Questions and answers on a minibinder for a Brevundimonas FAS1 domain protein

A strand lysine with an aspartate close by is the most distinctive feature of this site: a positive and a negative charge among oily neighbors. The target is a FAS1 domain-containing protein from an unclassified Brevundimonas, and the sequence shown may be one domain of it. The binder is a 64-residue minibinder. Every structure and every change in binding described here is a computational model's prediction, not an observation.

Target sequence: MTRAPILLAVLCALAACEREAAPSQPSAPPVAQPQPTSTVWGGMTARPDLTTFTDSAAAAGAEPLLRSGGPWTVFAPTNDAFAKLPVEQREPLLKPENRDALRALITYHIIPGRLTTADLAARATAAGGVFDLTTVEGGALKVAFRDGRLTIMDGSGAIATIAEPDEASANGVFHTLGTALQKNSPSG
Starting binder sequence: GKYTREMENDDYYLELEYDDDSDTYRPTMEFDGDNVTNKRVDEAFKIVLDMIDEFEELRKALNQ

Here is the predicted structure of the unmutated complex.
């Protein structure tokens, strides 16, 4: 009686994961990049709504990582997402003496691997609804999938959702966010 | 304005704040004890998502 249920549960889980194939045909291909290869860096710099993130990433020295490494998944906060940060949190990061903190913030948005929304949903489903991503910075993000929606919780506990998903590139994918991610709660 | 809701059990205290001006949710999680495992955080995150869903349904009903 007790020897059969475990095998059946394992087989069902494996079959479900194998049937969640990557999307075979995105509705819109990525636009041409300013680089000879279509990298996540090229894709993000072509977006006027991501200029705060890309300027900050360049200032933090993260551009070489995004140009040549990978594959990467980047959760790219929009300019509006950065505008939601309190000035007392955002302004110190712009000072040159705080470059290491800026780099930590930027790399907290970068994940090793190519993870589309379908990949994220499949991993969350296989894990029982929530799973962890480890960022290049080393901190974690939690990803939940329920009722057809992906939600990200950062290390500060803040909740972010994906605005424009699945912007494919040769060395990864980026998703825009309406909220900038933070590893730790700001001290009050 | 800001709206808050809280939930508490023997293991953790959760508070969900919604800021109407920025349209953002800010949860606070406080755990009893020193060992904050992934399992405890995952369970709290699922409860926060339930609280968000309930608040979104209320907002939708009030905007009708």
């Amino acid at each position: 009686m007790t020897r059969a249920p475990i095998l059946l549960a394992v087989l069902c889980a494996l079959a479900a994961c194998e049937r969640e194939a990557a999307p075979s045909q995105p509705s819109a291909p990525p636009v041409a990049q300013p680089q000879p290869t279509s990298t996540v860096w090229g894709g993000m710099t072509a977006r006027p709504d991501l200029t705060t993130f890309t300027d900050s990433a360049a200032a933090a020295g993260a551009e070489p990582l995004l140009r040549s490494g990978g594959p990467w998944t980047v959760f790219a906060p929009t300019n509006d997402a950065f505008a939601k940060l309190p000035v007392e949190q955002r302004e110190p990061l712009l000072k040159p003496e705080n470059r290491d903190a800026l780099r930590a913030l930027i790399t907290y948005h970068i994940i090793p691997g190519r993870l589309t929304t379908a990949d994220l949903a499949a991993r969350a489903t296989a894990a029982g609804g929530v799973f962890d991503l480890t960022t290049v910075e080393g901190g974690a993000l939690k990803v939940a999938f329920r009722d057809g929606r992906l939600t990200i919780m950062d290390g500060s506990g803040a909740i972010a959702t994906i605005a424009e998903p699945d912007e494919a590139s040769a060395n990864g994918v980026f998703h825009t966010l309406g909220t900038a991610l933070q590893k730790n709660s700001p001290s009050g | 304005g800001k709206y808050t809701r809280e939930m508490e059990n023997d293991d953790y205290y959760l508070e969900l704040e919604y800021d109407d001006d920025s349209d953002t949710y800010r949860p606070t999680m406080e755990f009893d004890g020193d060992n904050v495992t992934n399992k405890r955080v995952d369970e709290a995150f699922k409860i926060v998502l339930d609280m968000i869903d309930e608040f979104e349904e209320l907002r939708k009903a009030l905007n009708q």

The lysine is target K142 and the aspartate is target D132. Around them lie V130, A144, M153 and I159, with the positive residues K84, R146 and R149 further along the site. Each variant below is compared with the current lead, which is at first the starting design. That design has no pose the model trusts, so its contacts are unknown.

1. Q: Two changes on helix 1 of the binder come together, N38->Y and D42->V. One swaps a small polar side chain for a large aromatic one, and the other swaps a negative charge for an oily group. How does the pair fare?
A: The variant is predicted to bind worse, and the starting design stays the current lead. Neither design has a reliable modelled pose, so no contact can explain the result, and the two changes cannot be judged separately.

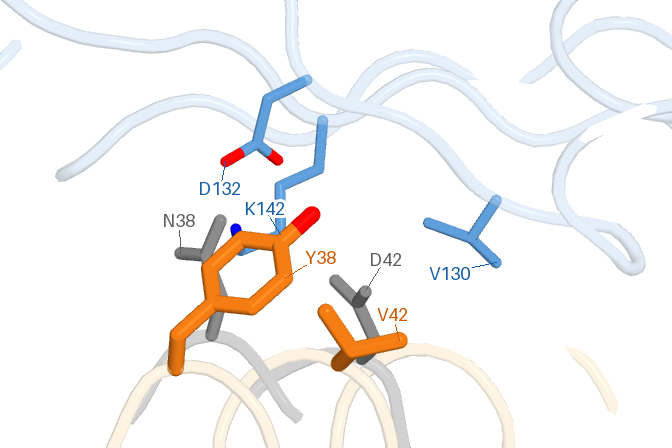
Close-up of N38->Y and D42->V, with the old side chains in gray, the new ones in orange and target residues V130, D132 and K142 in blue. Only one of the repeated predictions is pictured each time, with dashes for its possible hydrogen bonds; the text follows the consensus of the predictions, so the two can differ.

2. Q: What happens when S22->T, in a binder loop, is combined with I47->D on helix 1?
A: This variant is a better predicted binder and becomes the current lead. It now has a trusted pose, in which the backbone of T22 hydrogen-bonds to target K84 and the residue rests against that lysine. D47 has no steady contact with the target. With no reliable earlier pose to compare, the gain cannot be assigned to either change.

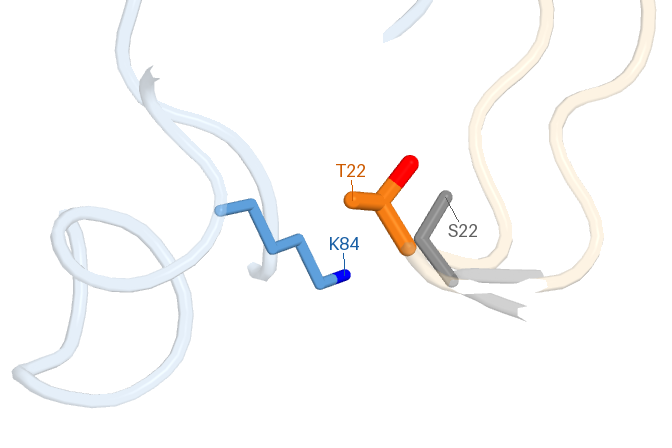
Close-up of S22->T, with target residue K84 drawn.

3. Q: In the current lead, binder N38 hydrogen-bonds to target D132 and K142, and binder V41 lies against K142. What do N38->L and V41->P do together?
A: They are predicted to be strongly deleterious, so the current lead is unchanged. The variant has no dependable pose, and its new contacts are unknown. Leucine cannot hydrogen-bond through its side chain and proline fits poorly within a helix, so either change may contribute.

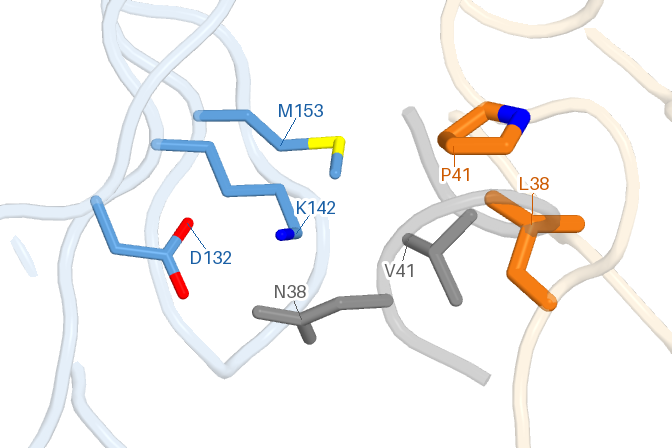
Close-up of N38->L and V41->P, with the variant laid onto the earlier design's pose and target residues D132, K142 and M153 drawn.

4. Q: Does E15->K, a reversal of charge on strand 2 of the binder, matter?
A: Yes, it is predicted to be deleterious, and the current lead stays. Yet neither E15 nor K15 has a steady contact with the target, so the interface does not explain the loss.

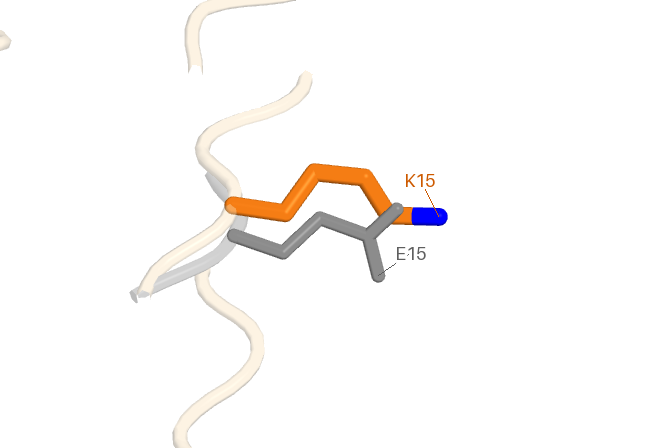
Close-up of E15->K, where no target residue is close enough to be drawn.

5. Q: Binder K46, on helix 1, uses its side chain to hydrogen-bond to the backbone of target G128. It also lies against V130, and its own backbone hydrogen-bonds to R146. Can the shorter K46->N replace it?
A: The variant is a poorer predicted binder and is not carried forward. N46 keeps only marginal contact with V130 and R146, and the G128 bond is gone. Asparagine's shorter side chain probably cannot reach as far.

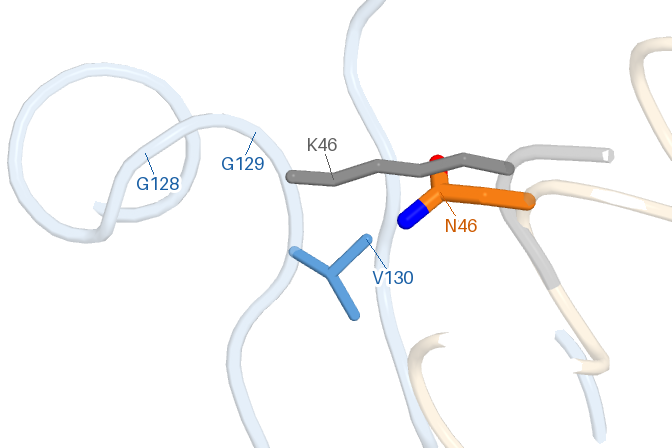
Close-up of K46->N, with target residues G128, G129 and V130 drawn.

6. Q: Binder M29, on strand 3, sits against target M153. Does M29->I, one oily residue for another, preserve that?
A: No, the change is predicted to be deleterious, and the current lead holds. I29 has no steady contact with the target, and binder Y25 loses its packing against target I159. Isoleucine is shorter than methionine and may not reach M153, though the whole pose also shifts, which blurs the cause.

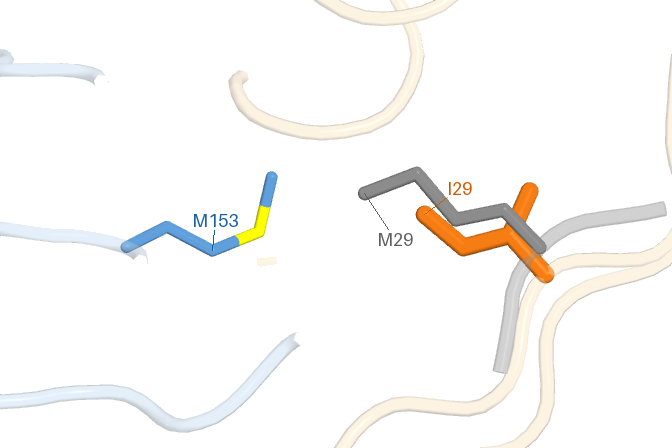
Close-up of M29->I, with target residue M153 drawn.

7. Q: Binder D42 forms a salt bridge with target K142 and touches V130, although it also sits near the like-charged D132. What follows from D42->G made together with K46->R?
A: The pair is predicted to bind far worse, and the current lead remains. The model offers no reliable pose for the variant. Glycine removes the negative charge that pairs with K142, a likely part of the loss, but the effect of K46->R cannot be separated from it.

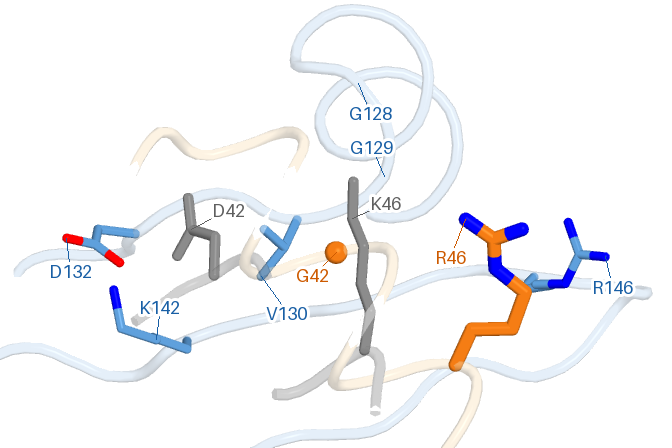
Close-up of K46->R and D42->G, with target residues G128, G129, V130, D132, K142 and R146 drawn.

8. Q: What if position 46 turns oily, with K46->L alone?
A: This change is predicted to be beneficial, and the variant becomes the current lead. L46 gives up the side-chain hydrogen bond to the backbone of G128, but it still packs against V130 and keeps its backbone bond to R146. An oily side chain probably suits the valine better than a charged one.

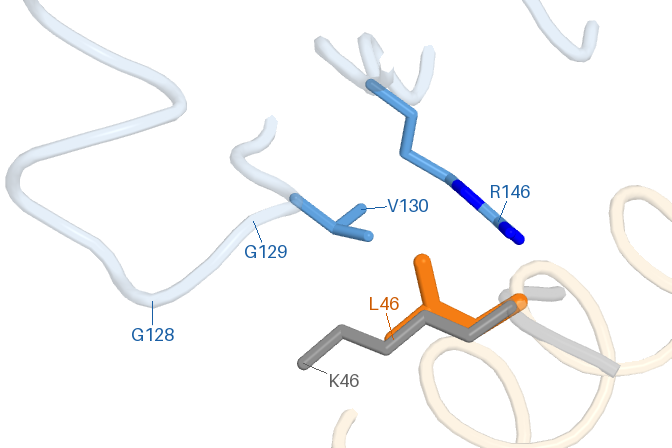
Close-up of K46->L, with target residues G128, G129, V130 and R146 drawn.

9. Q: D42->N keeps nearly the same shape but drops the charge. Is shape enough?
A: Apparently not: the variant is predicted to bind worse, and the current lead stays. N42 still touches V130, but a hydrogen bond to K142 replaces the salt bridge, and binder L49 loses its contact with R146. The missing negative charge opposite K142 is the likely reason, even though D42 sits near D132.

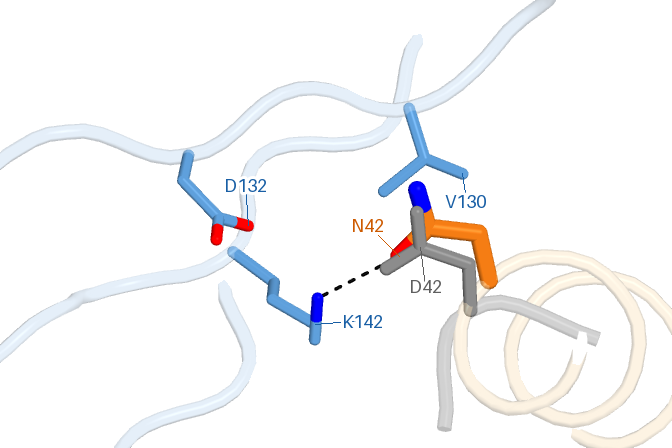
Close-up of D42->N, with target residues V130, D132 and K142 drawn.

10. Q: On strand 3, binder P27 lies against target G157 and I159. How does P27->A do when joined by N35->S in a loop?
A: The variant is a far better predicted binder and becomes the current lead. A27 gives up the proline's packing but forms a backbone-to-backbone hydrogen bond with G157, and binder R26 gains contact with A158. Proline is a poor fit for strand pairing, which may be why alanine helps. Residue 35 has no steady contact before or after, but its share was not tested alone.

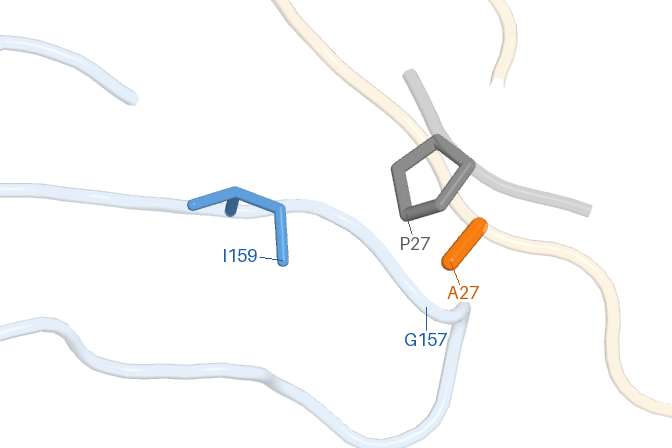
Close-up of P27->A, with target residues G157 and I159 drawn.

11. Q: Would a still smaller residue, A27->G, do as well?
A: No, it is predicted to be deleterious, and the current lead is kept. G27 retains the backbone bond to G157, and binder F45 even gains contact with I159, so the contacts do not account for the loss. Glycine's extra flexibility may loosen the strand.

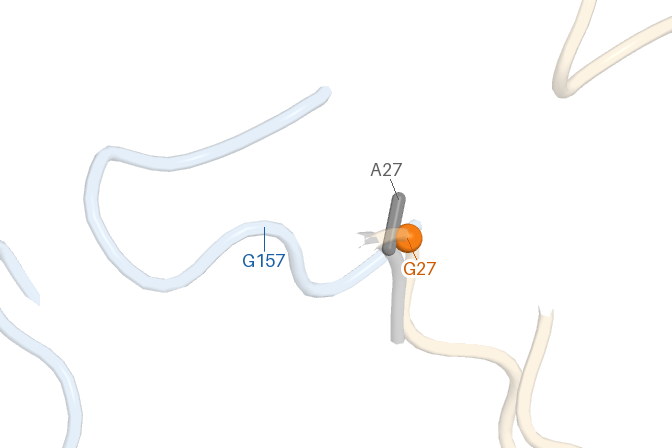
Close-up of A27->G, with target residue G157 drawn.

12. Q: Binder F45 touches V130, K142, A144, T151 and M153 of the target. What do F45->T and D42->K do together?
A: They make a far poorer predicted binder, and the current lead stands. T45 reaches only V130. K42 still touches V130 and hydrogen-bonds to the backbone of A127, but its salt bridge with K142 is gone, as are both N38 hydrogen bonds. Binder V48 gains M153. Losing a large aromatic side chain and placing a positive charge near K142 could both hurt.

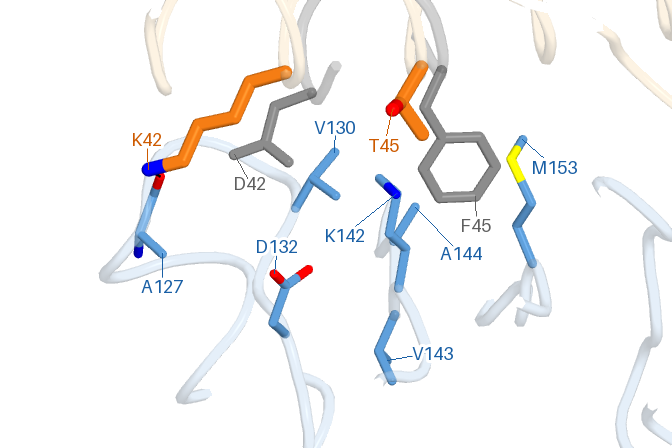
Close-up of F45->T and D42->K, with target residues A127, V130, D132, K142, V143, A144 and M153 drawn.

13. Q: Does D23->S, on strand 3, change anything?
A: Hardly: it is predicted to be neutral, and the current lead is retained. D23 has only a marginal contact with K84, and S23 has no steady one, so there is little to lose.

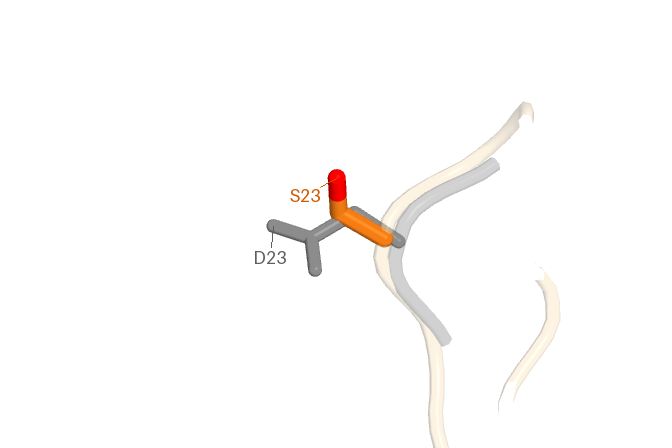
Close-up of D23->S, where no target residue is close enough to be drawn.

14. Q: Binder D53, on helix 1, forms a salt bridge with target R149 while sitting near the like-charged D147. What if D53->M and D42->A remove two negative charges at once?
A: The variant is predicted to bind far worse and is not carried forward. A42 still touches V130, but the salt bridges to K142 and R149 are both lost, and M53 has only slight contact with D147. N38 also loses its bond to K142, and L46 its backbone bond to R146. Lost charge pairing is the likely cause, with the two shares unknown.

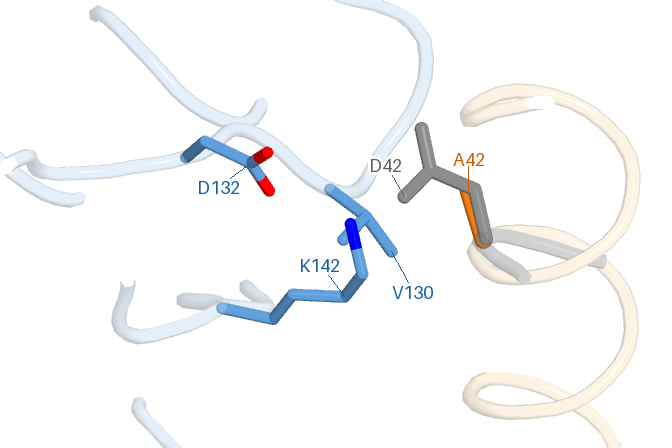
Close-up of D42->A, with target residues V130, D132 and K142 drawn.

15. Q: Binder R26 hydrogen-bonds to S156 and to its backbone, and lies against G157 and A158. Can R26->Q and A27->Q serve instead?
A: Together they are predicted to be strongly deleterious, and the current lead is unchanged. Q26 keeps the bond to the S156 backbone and the A158 contact but loses the rest. Q27 keeps its backbone pairing with G157 and adds contact with M153. The pose shifts, perhaps because glutamine is bulkier than alanine beside the target strand.

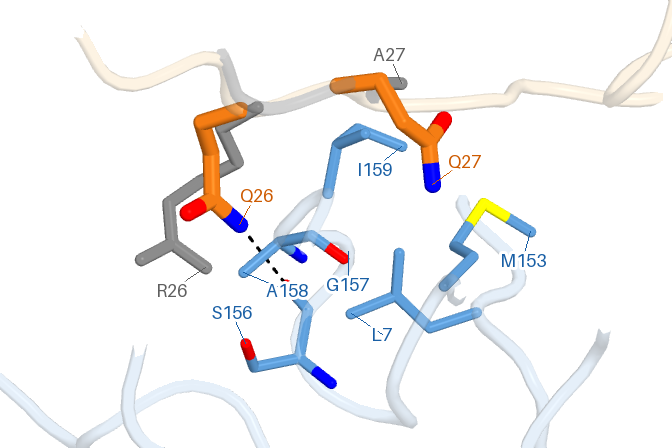
Close-up of R26->Q and A27->Q, with the old binder laid onto the new pose and target residues L7, M153, S156, G157, A158 and I159 drawn.

The overall best is the lead set by variant 10, which carries S22->T, I47->D, K46->L, P27->A and N35->S. It is predicted to bind far better than the starting design.

Final binder sequence: GKYTREMENDDYYLELEYDDDTDTYRATMEFDGDSVTNKRVDEAFLDVLDMIDEFEELRKALNQ

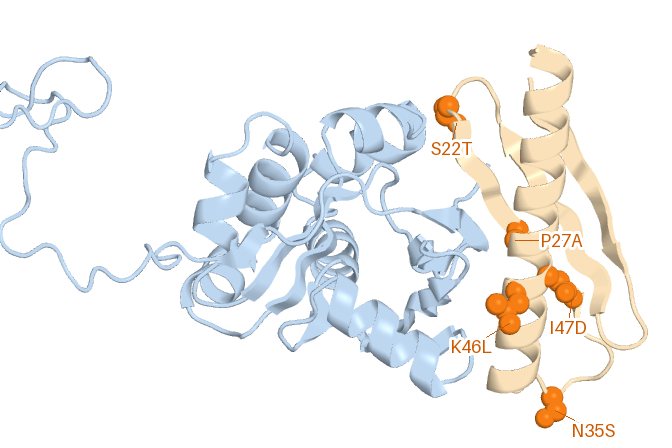
The whole final complex, with the target in pale blue, the binder in pale orange and the side chains that differ from the start as orange spheres.

Q: What does this target want from a binder?
A: The predictions favor a helix that pairs charge with charge around an oily center, alongside a strand that pairs with the target's edge. Position 42 wants a negative charge facing K142: asparagine alone is predicted to be worse, and valine, glycine, lysine and alanine all appear in losing pairs. Position 38 favors asparagine, which bonds to D132 and K142, though its replacements were tried only in pairs. Position 46 favors leucine against V130 over lysine or the short asparagine. A large aromatic at 45 fills the oily center, and an acid at 53 answers R149, but both rest on paired changes. On the strand, position 27 favors alanine: glycine is predicted to be worse, while proline and glutamine trail it only in paired tests. Methionine at 29 is favored over isoleucine for reaching M153. The things to avoid are lost negative charge opposite the target's lysine and arginines, shortened oily contacts, and bulk at position 27. Position 23 tolerates serine, and the predicted cost of lysine at 15 remains unexplained.